Q: What is the target, and where does the binder sit?

A: It is a peroxiredoxin from Thermoproteaceae, possibly a single domain of it. The binder, a nanobody, is modelled against a largely nonpolar patch of helices and adjoining loops. All structures and effects on binding here are computed predictions, not laboratory measurements.

Q: Here is the target: MGERVGIVLASDDPERLYVAATYVATELAMGKEVVIFAAGRSVLALAGRGGAGGPYYEKMRELKVDWHSLLKASKPLGLKIVACETALRIYEVSPDELDKELVDAVSSMYTFLEEVGNGRVVAF

And here is the starting nanobody: QVQLQESGGGLVQPGGSLRLSCAASGFTGSPLVMSWVRQAPGEGREWVSSIVWRNGKTYYDDSVKGRFTIARDNVKNTLYLLMDSLKSDDTAVYYCTTLYVDSELGAPKVVWGQGTQVTVSS

Co-folded model of the target and the binder:
């Protein structure tokens, strides 16, 4: 079993999400098991209500290095993405709005940290 | 730079078969995942199948499971999609795509081919 890495997402800024997705794809390439906990405004991005726009997002998509493309391409490597239940309530996002190809479960920070255990946690 | 070139598309009758190929060039290492994605006219892109390059594990969308087979040639760095029992709903442009760590940039990126047209009609 590979070393486990936990990732906390808090933003719907496509540039911050791009950096996070790059980090995630790289850890997976290095043989790590990665779990993402999507908190804060990142749940809007996972629902298609954020994580896009601005002068550089379309360039990222043109080059195929945008966060959405990177995360989708990473799923076959075993990437797990968990959406924060509290964030869904704060931002009024229904679980049904979440991208089913990306999001595996709705859960809590506590459960996420139990799953990561002693693994490294990085927040973006 | 990694470049992907699809071939093998064409016109086929319902129930027919095709083999798509995706030749990869410019690799300085191995891809992590290679995938087929298709796009029908007026629709969004639809994931079809993936293979994890290191261990060969394969994944299929439910709509093609049992009819399509993804395969690879380790020597040629070529990806295949064997399509059997084709239906009109399979009509689309088929793209080869890969998640690859670019050795010059030291960063992961997704690379797409130009696509090959598959048309299933009587």
């Amino acid at each position: 079993m590979g070393e486990r890495v936990g990732i906390v997402l808090a933003s719907d800024d496509p540039e911050r999400l791009y950096v996070a997705a790059t980090y995630v794809a790289t850890e997976l390439a290095m043989g790590k098991e990665v779990v993402i906990f999507a908190a804060g405004r990142s749940v809007l991005a996972l629902a298609g209500r954020g994580g896009a726009g601005g002068p550089y997002y379309e360039k990222m998509r043109e080059l195929k290095v945008d966060w959405h493309s990177l995360l989708k391409a990473s799923k076959p490597l075993g990437l797990k993405i968990v959406a924060c239940e509290t964030a869904l309530r704060i931002y009024e996002v229904s679980p049904d709005e979440l991208d089913k190809e990306l999001v595996d479960a709705v859960s809590s920070m506590y459960t996420f940290l139990e799953e990561v255990g002693n693994g490294r946690v990085v927040a973006f | 730079q990694v470049q992907l070139q699809e071939s093998g598309g064409g016109l086929v009758q319902p129930g027919g078969s095709l083999r798509l190929s995706c030749a990869a060039s410019g690799f300085t290492g191995s891809p992590l995942v290679m995938s087929w994605v298709r796009q029908a006219p007026g629709e969004g892109r639809e994931w079809v199948s993936s293979i994890v390059w290191r261990n060969g594990k394969t994944y299929y969308d439910d709509s093609v499971k049992g009819r399509f087979t993804i395969a690879r040639d380790n020597v040629k760095n070529t990806l295949y999609l064997l399509m059997d029992s084709l239906k009109s709903d399979d009509t689309a442009v088929y793209y080869c795509t890969t998640l690859y760590v670019d050795s010059e940039l030291g960063a992961p990126k997704v690379v797409w081919g130009q696509g090959t047209q598959v048309t299933v009609s009587s």

With each chain numbered sequentially, not by an antibody scheme, what touches what?

A: Binder V33, S50, V52 and Y59 gather around target P76, while L32 and V33 of CDR1 meet target L77. In CDR3, L99 rests on target A73, P108 on T22 and A25, and V110 on L70. Each design is compared with its parent, the best design so far.

Q: What do L99F and K109R do?

A: They bring a large predicted loss. In the parent's CDR3, L99 lies against target A73 and K109 grazes K64, V65 and L70. The mutant has no reliable pose. A rigid ring may not fit where leucine does, but either mutation could be responsible.

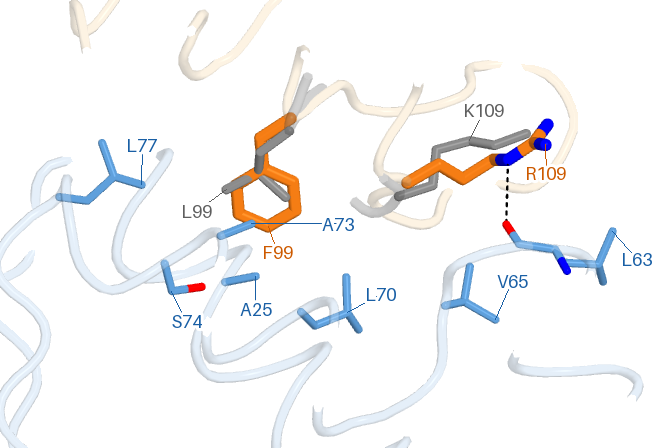
L99F and K109R near target V65, L70 and A73, with old side chains gray, new ones orange and target residues blue. Here and below, any dashes link polar atoms that lie close in one sampled model; the description keeps to bonds found in a majority of the models.

Q: How about S50T with Y59F?

A: The pair is computed to be unfavorable. Both CDR2 residues originally touch target P76. One mutation adds a methyl group and the other removes a hydroxyl, but the new placement is too uncertain to show which matters.

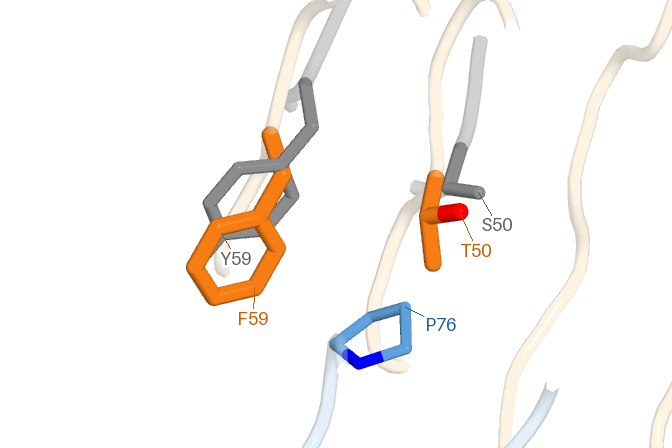
S50T and Y59F beside target P76.

Q: And V33I with Y59N?

A: This is a predicted loss too. Binder V33 starts against target P76 and L77, and Y59 against P76. The new contacts are unresolved, though replacing an aromatic ring with a small amide plausibly gives up a good surface for proline to lie on.

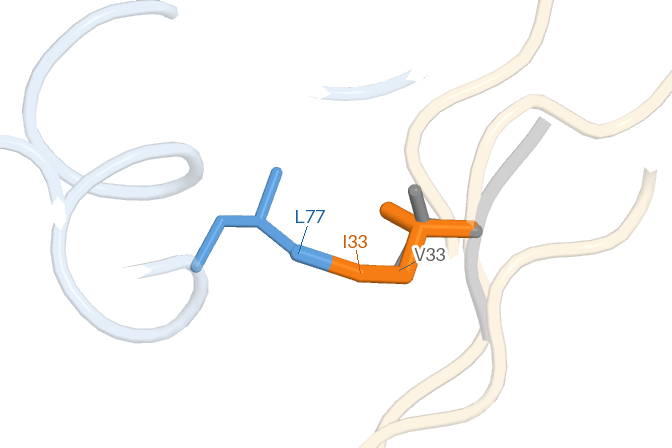
V33I near target L77, with the parent overlaid on the new pose.

Q: What happens with V33A and V52I?

A: Together they are computed to be unfavorable. Both valines contact target P76 in the parent. Shrinking one and lengthening the other may upset that fit, but there is no dependable pose to confirm it.

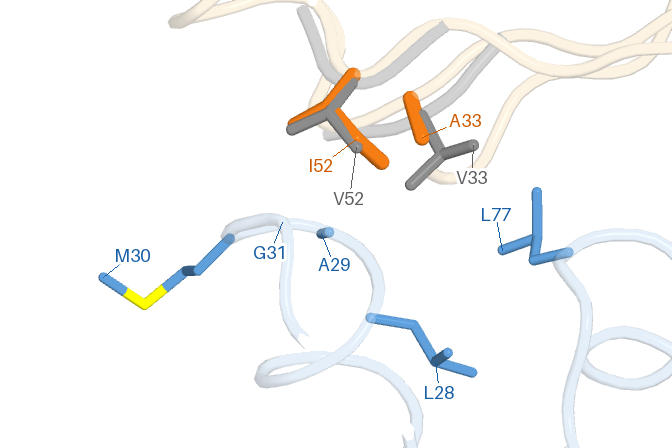
V33A and V52I near target A29 and L77, with the parent overlaid on the new pose.

Q: What about Y59N, L99K and P108G?

A: The predicted loss is large. The original residues cover target P76, A73, and T22 with A25, respectively, and their replacements cannot be placed with confidence. Losing a ring, bringing charge to a nonpolar spot and loosening CDR3 with glycine could each contribute.

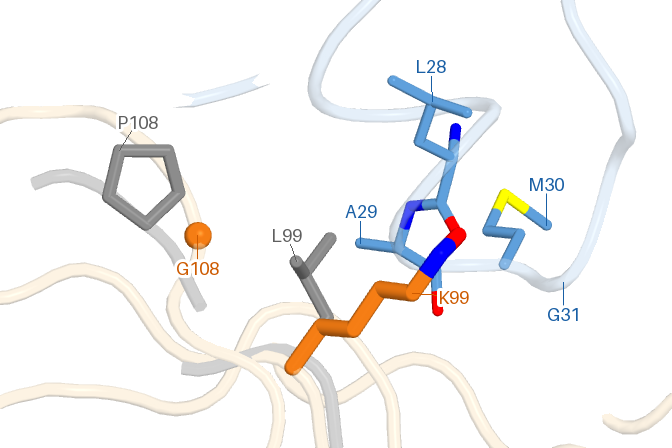
L99K and P108G with target L28 to G31, the parent overlaid on the new pose.

Q: How does V52I fare alongside V101G?

A: It comes out as a predicted loss. Binder V52 sits on target P76, whereas V101 in CDR3 only brushes A29. Glycine might make the loop too flexible, but with the new pose uncertain, the contacts offer no explanation.

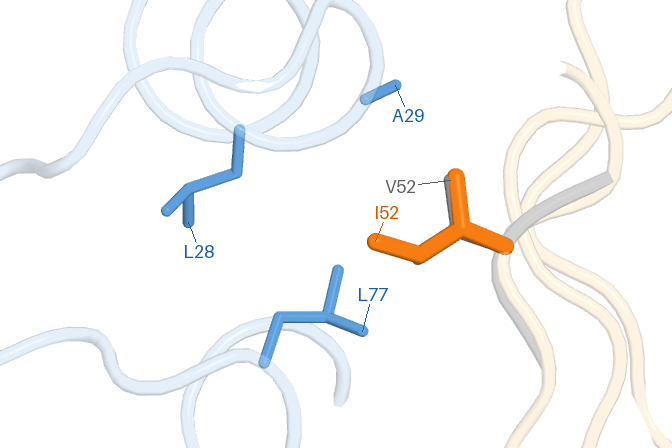
V52I near target L28, A29 and L77, with the parent overlaid on the new pose.

Q: And L99Y with V110N?

A: That design is computed to be strongly unfavorable. In the parent, these aliphatic CDR3 residues cover target A73 and L70, and the mutant finds no clear placement. Tyrosine may be too bulky, as phenylalanine may be, and asparagine is a poor partner for a leucine.

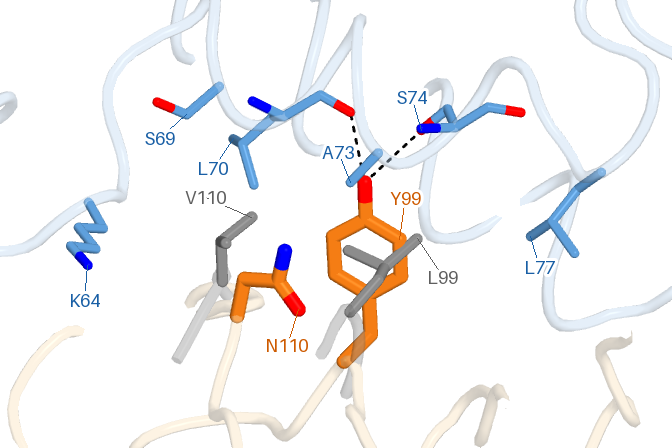
L99Y and V110N near target S69, L70 and A73.

Q: What comes of W53V, P108I and V110L?

A: They give a predicted gain, and this design becomes the parent. Binder I108 keeps proline's contact with target T22, trades A25 for T26 and L70, and makes a backbone hydrogen bond to Y18. Unlike proline, isoleucine has a backbone NH and allows more conformations, which may help. Binder position 110 moves from target L70 to A73, while 53 in CDR2 has no consistent contact before or after.

The pose also shifts. Binder W47 now meets target P76, V52 meets A29 and R54 meets M30, while L32 leaves L77 and V33 leaves P76. No single mutation can take the credit.

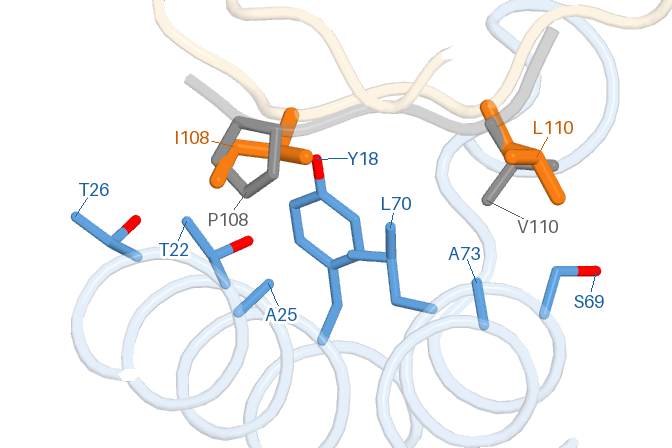
P108I and V110L among target Y18, T22, T26, L70 and A73.

Q: What do T28G and L105I do to that parent?

A: They are computed to be favorable, and both are carried forward. In CDR3, L105 only skims target L63, whereas I105 settles against it. Binder position 28 in CDR1 makes no lasting contact either way. Isoleucine's different branching may therefore explain the result, although its effect is not isolated.

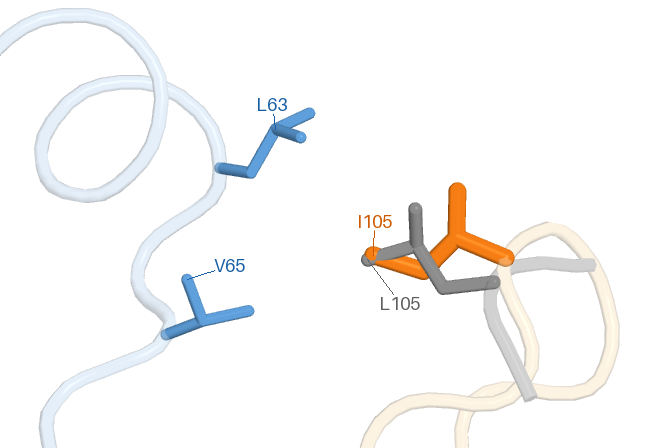
L105I beside target L63 and V65.

Q: How about G29F, V33A and V52I?

A: The result is a predicted gain, making this the new parent. Binder I52 keeps target A29 and also reaches L77, from which the smaller A33 mostly withdraws. Binder position 29 has no stable contact before or after. Elsewhere, binder Y59 gains a hydrogen bond to the backbone of target L77, and I108 picks up A25.

V33A with V52I is a predicted loss on the starting design, so the difference may come from the intervening mutations and shifted pose, or from G29F.

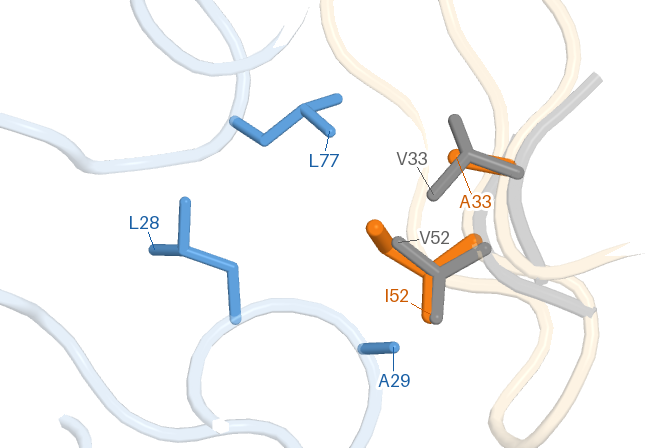
V52I and V33A near target L28, A29 and L77.

Q: What about S50Y, Y59W and I108Q?

A: A large predicted loss follows, with no trustworthy pose. Binder S50 lies at the fringe of target P76 and L77, where tyrosine may lack room. Tryptophan cannot reproduce Y59's hydroxyl, and glutamine puts a polar amide where I108 covers target T22, A25 and L70.

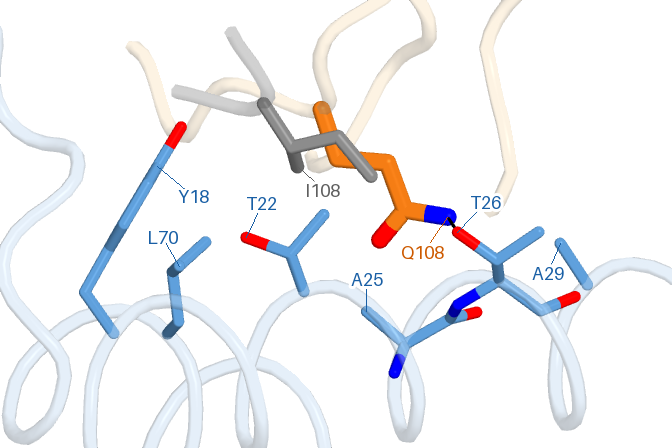
I108Q among target Y18, T22, A25 and L70.

Q: And I52W with K109I?

A: These are computed to be strongly unfavorable. Binder I52 fits against target A29 and L77, while K109 hydrogen-bonds to the backbone of L63 and lies along K64. The new contacts are uncertain, but tryptophan may crowd its site, and isoleucine has no side-chain hydrogen bond donor.

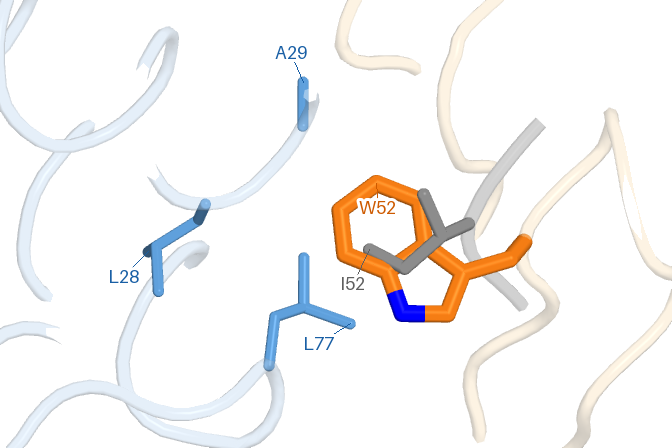
I52W near target L28, A29 and L77.

Q: What do Y59K and I108L change?

A: They are computed to be about neutral, so the parent stays. Binder L108 retains the backbone bond to target Y18 and contacts with T22 and L70, though not A25. K59 still leans on target L77 but lacks the hydrogen bond, and binder I52 loses its L77 contact. Those lost interactions seem dispensable in this combination.

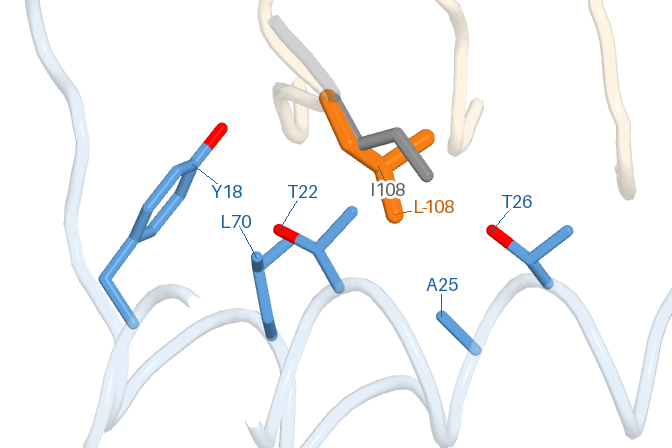
I108L among target Y18, T22, A25 and L70.

Q: How do A33L, Y59G and A107F fare?

A: They produce a large predicted loss and no convincing pose. Glycine removes the side chain through which binder Y59 holds target L77. Binder A33 lightly touches L77, and A107 in CDR3 does the same at target Y18 and V65. Such light contact need not mean there is room for larger residues.

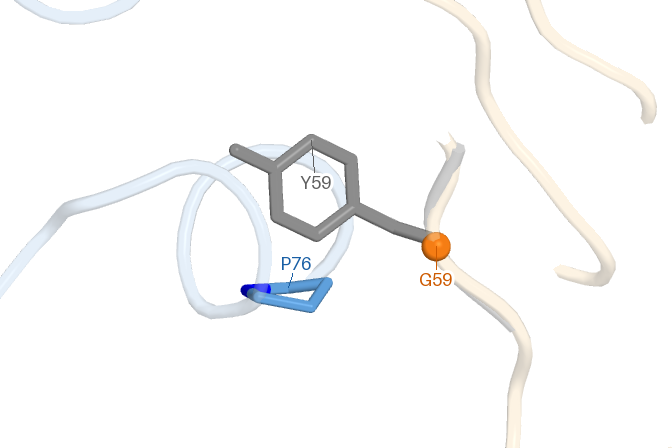
Y59G near target P76, with the parent overlaid on the new pose.

Q: And Y59R with A107K?

A: This design is computed to be strongly unfavorable, despite new polar contacts. Binder R59 stays on target L77 without tyrosine's hydrogen bond, and both it and binder K57 form salt bridges with target E33. K107 hydrogen-bonds to the backbones of target L63 and K64, where alanine merely grazes Y18 and V65. However, binder I108 loses its bond to Y18 and its contacts with T22 and A25. The lysine may pull CDR3 out of place, at a cost the new bonds do not repay.

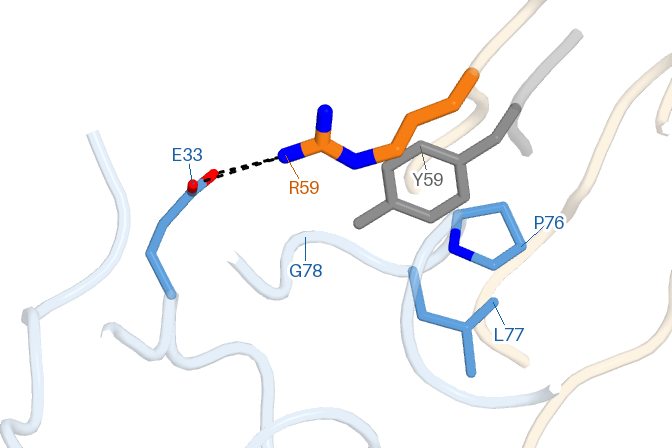
Y59R near target E33, P76 and L77.

Q: Which design is best overall?

A: The one carrying T28G, G29F, V33A, V52I, W53V, L105I, P108I and V110L, a large predicted gain over the start with a confidently modelled interface.

Its sequence is: QVQLQESGGGLVQPGGSLRLSCAASGFGFSPLAMSWVRQAPGEGREWVSSIIVRNGKTYYDDSVKGRFTIARDNVKNTLYLLMDSLKSDDTAVYYCTTLYVDSEIGAIKLVWGQGTQVTVSS

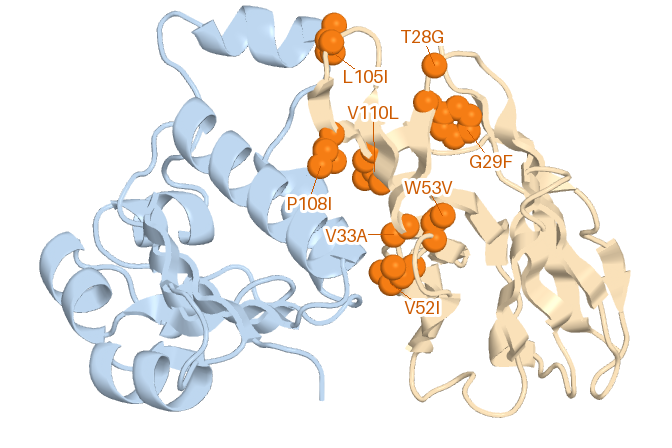
The final complex, with the target pale blue, the binder pale orange and side chains that differ from the start as orange spheres.

Q: So what does this target want from a binder?

A: The predictions favor medium-sized aliphatic residues in CDR3 against the target's helices: isoleucine or leucine at 108 on T22 and L70, with a backbone bond to Y18, and leucines at 99 and 110 on A73. Binder K109 adds a hydrogen bond to the backbone of target L63.

Across the rest of the site, binder L32 and I52 cover target A29, R54 meets M30 and framework W47 rests on P76. Target L77 takes binder I52 and a long side chain at 59, either tyrosine or, alongside I108L, lysine.

The predictions disfavor designs with aromatics at binder 50, 52, 99 or 107, polar side chains at 108 or 110, or new charged contacts that come at the expense of packing at 108. Because the mutations come in groups, each of these single-position preferences remains an inference.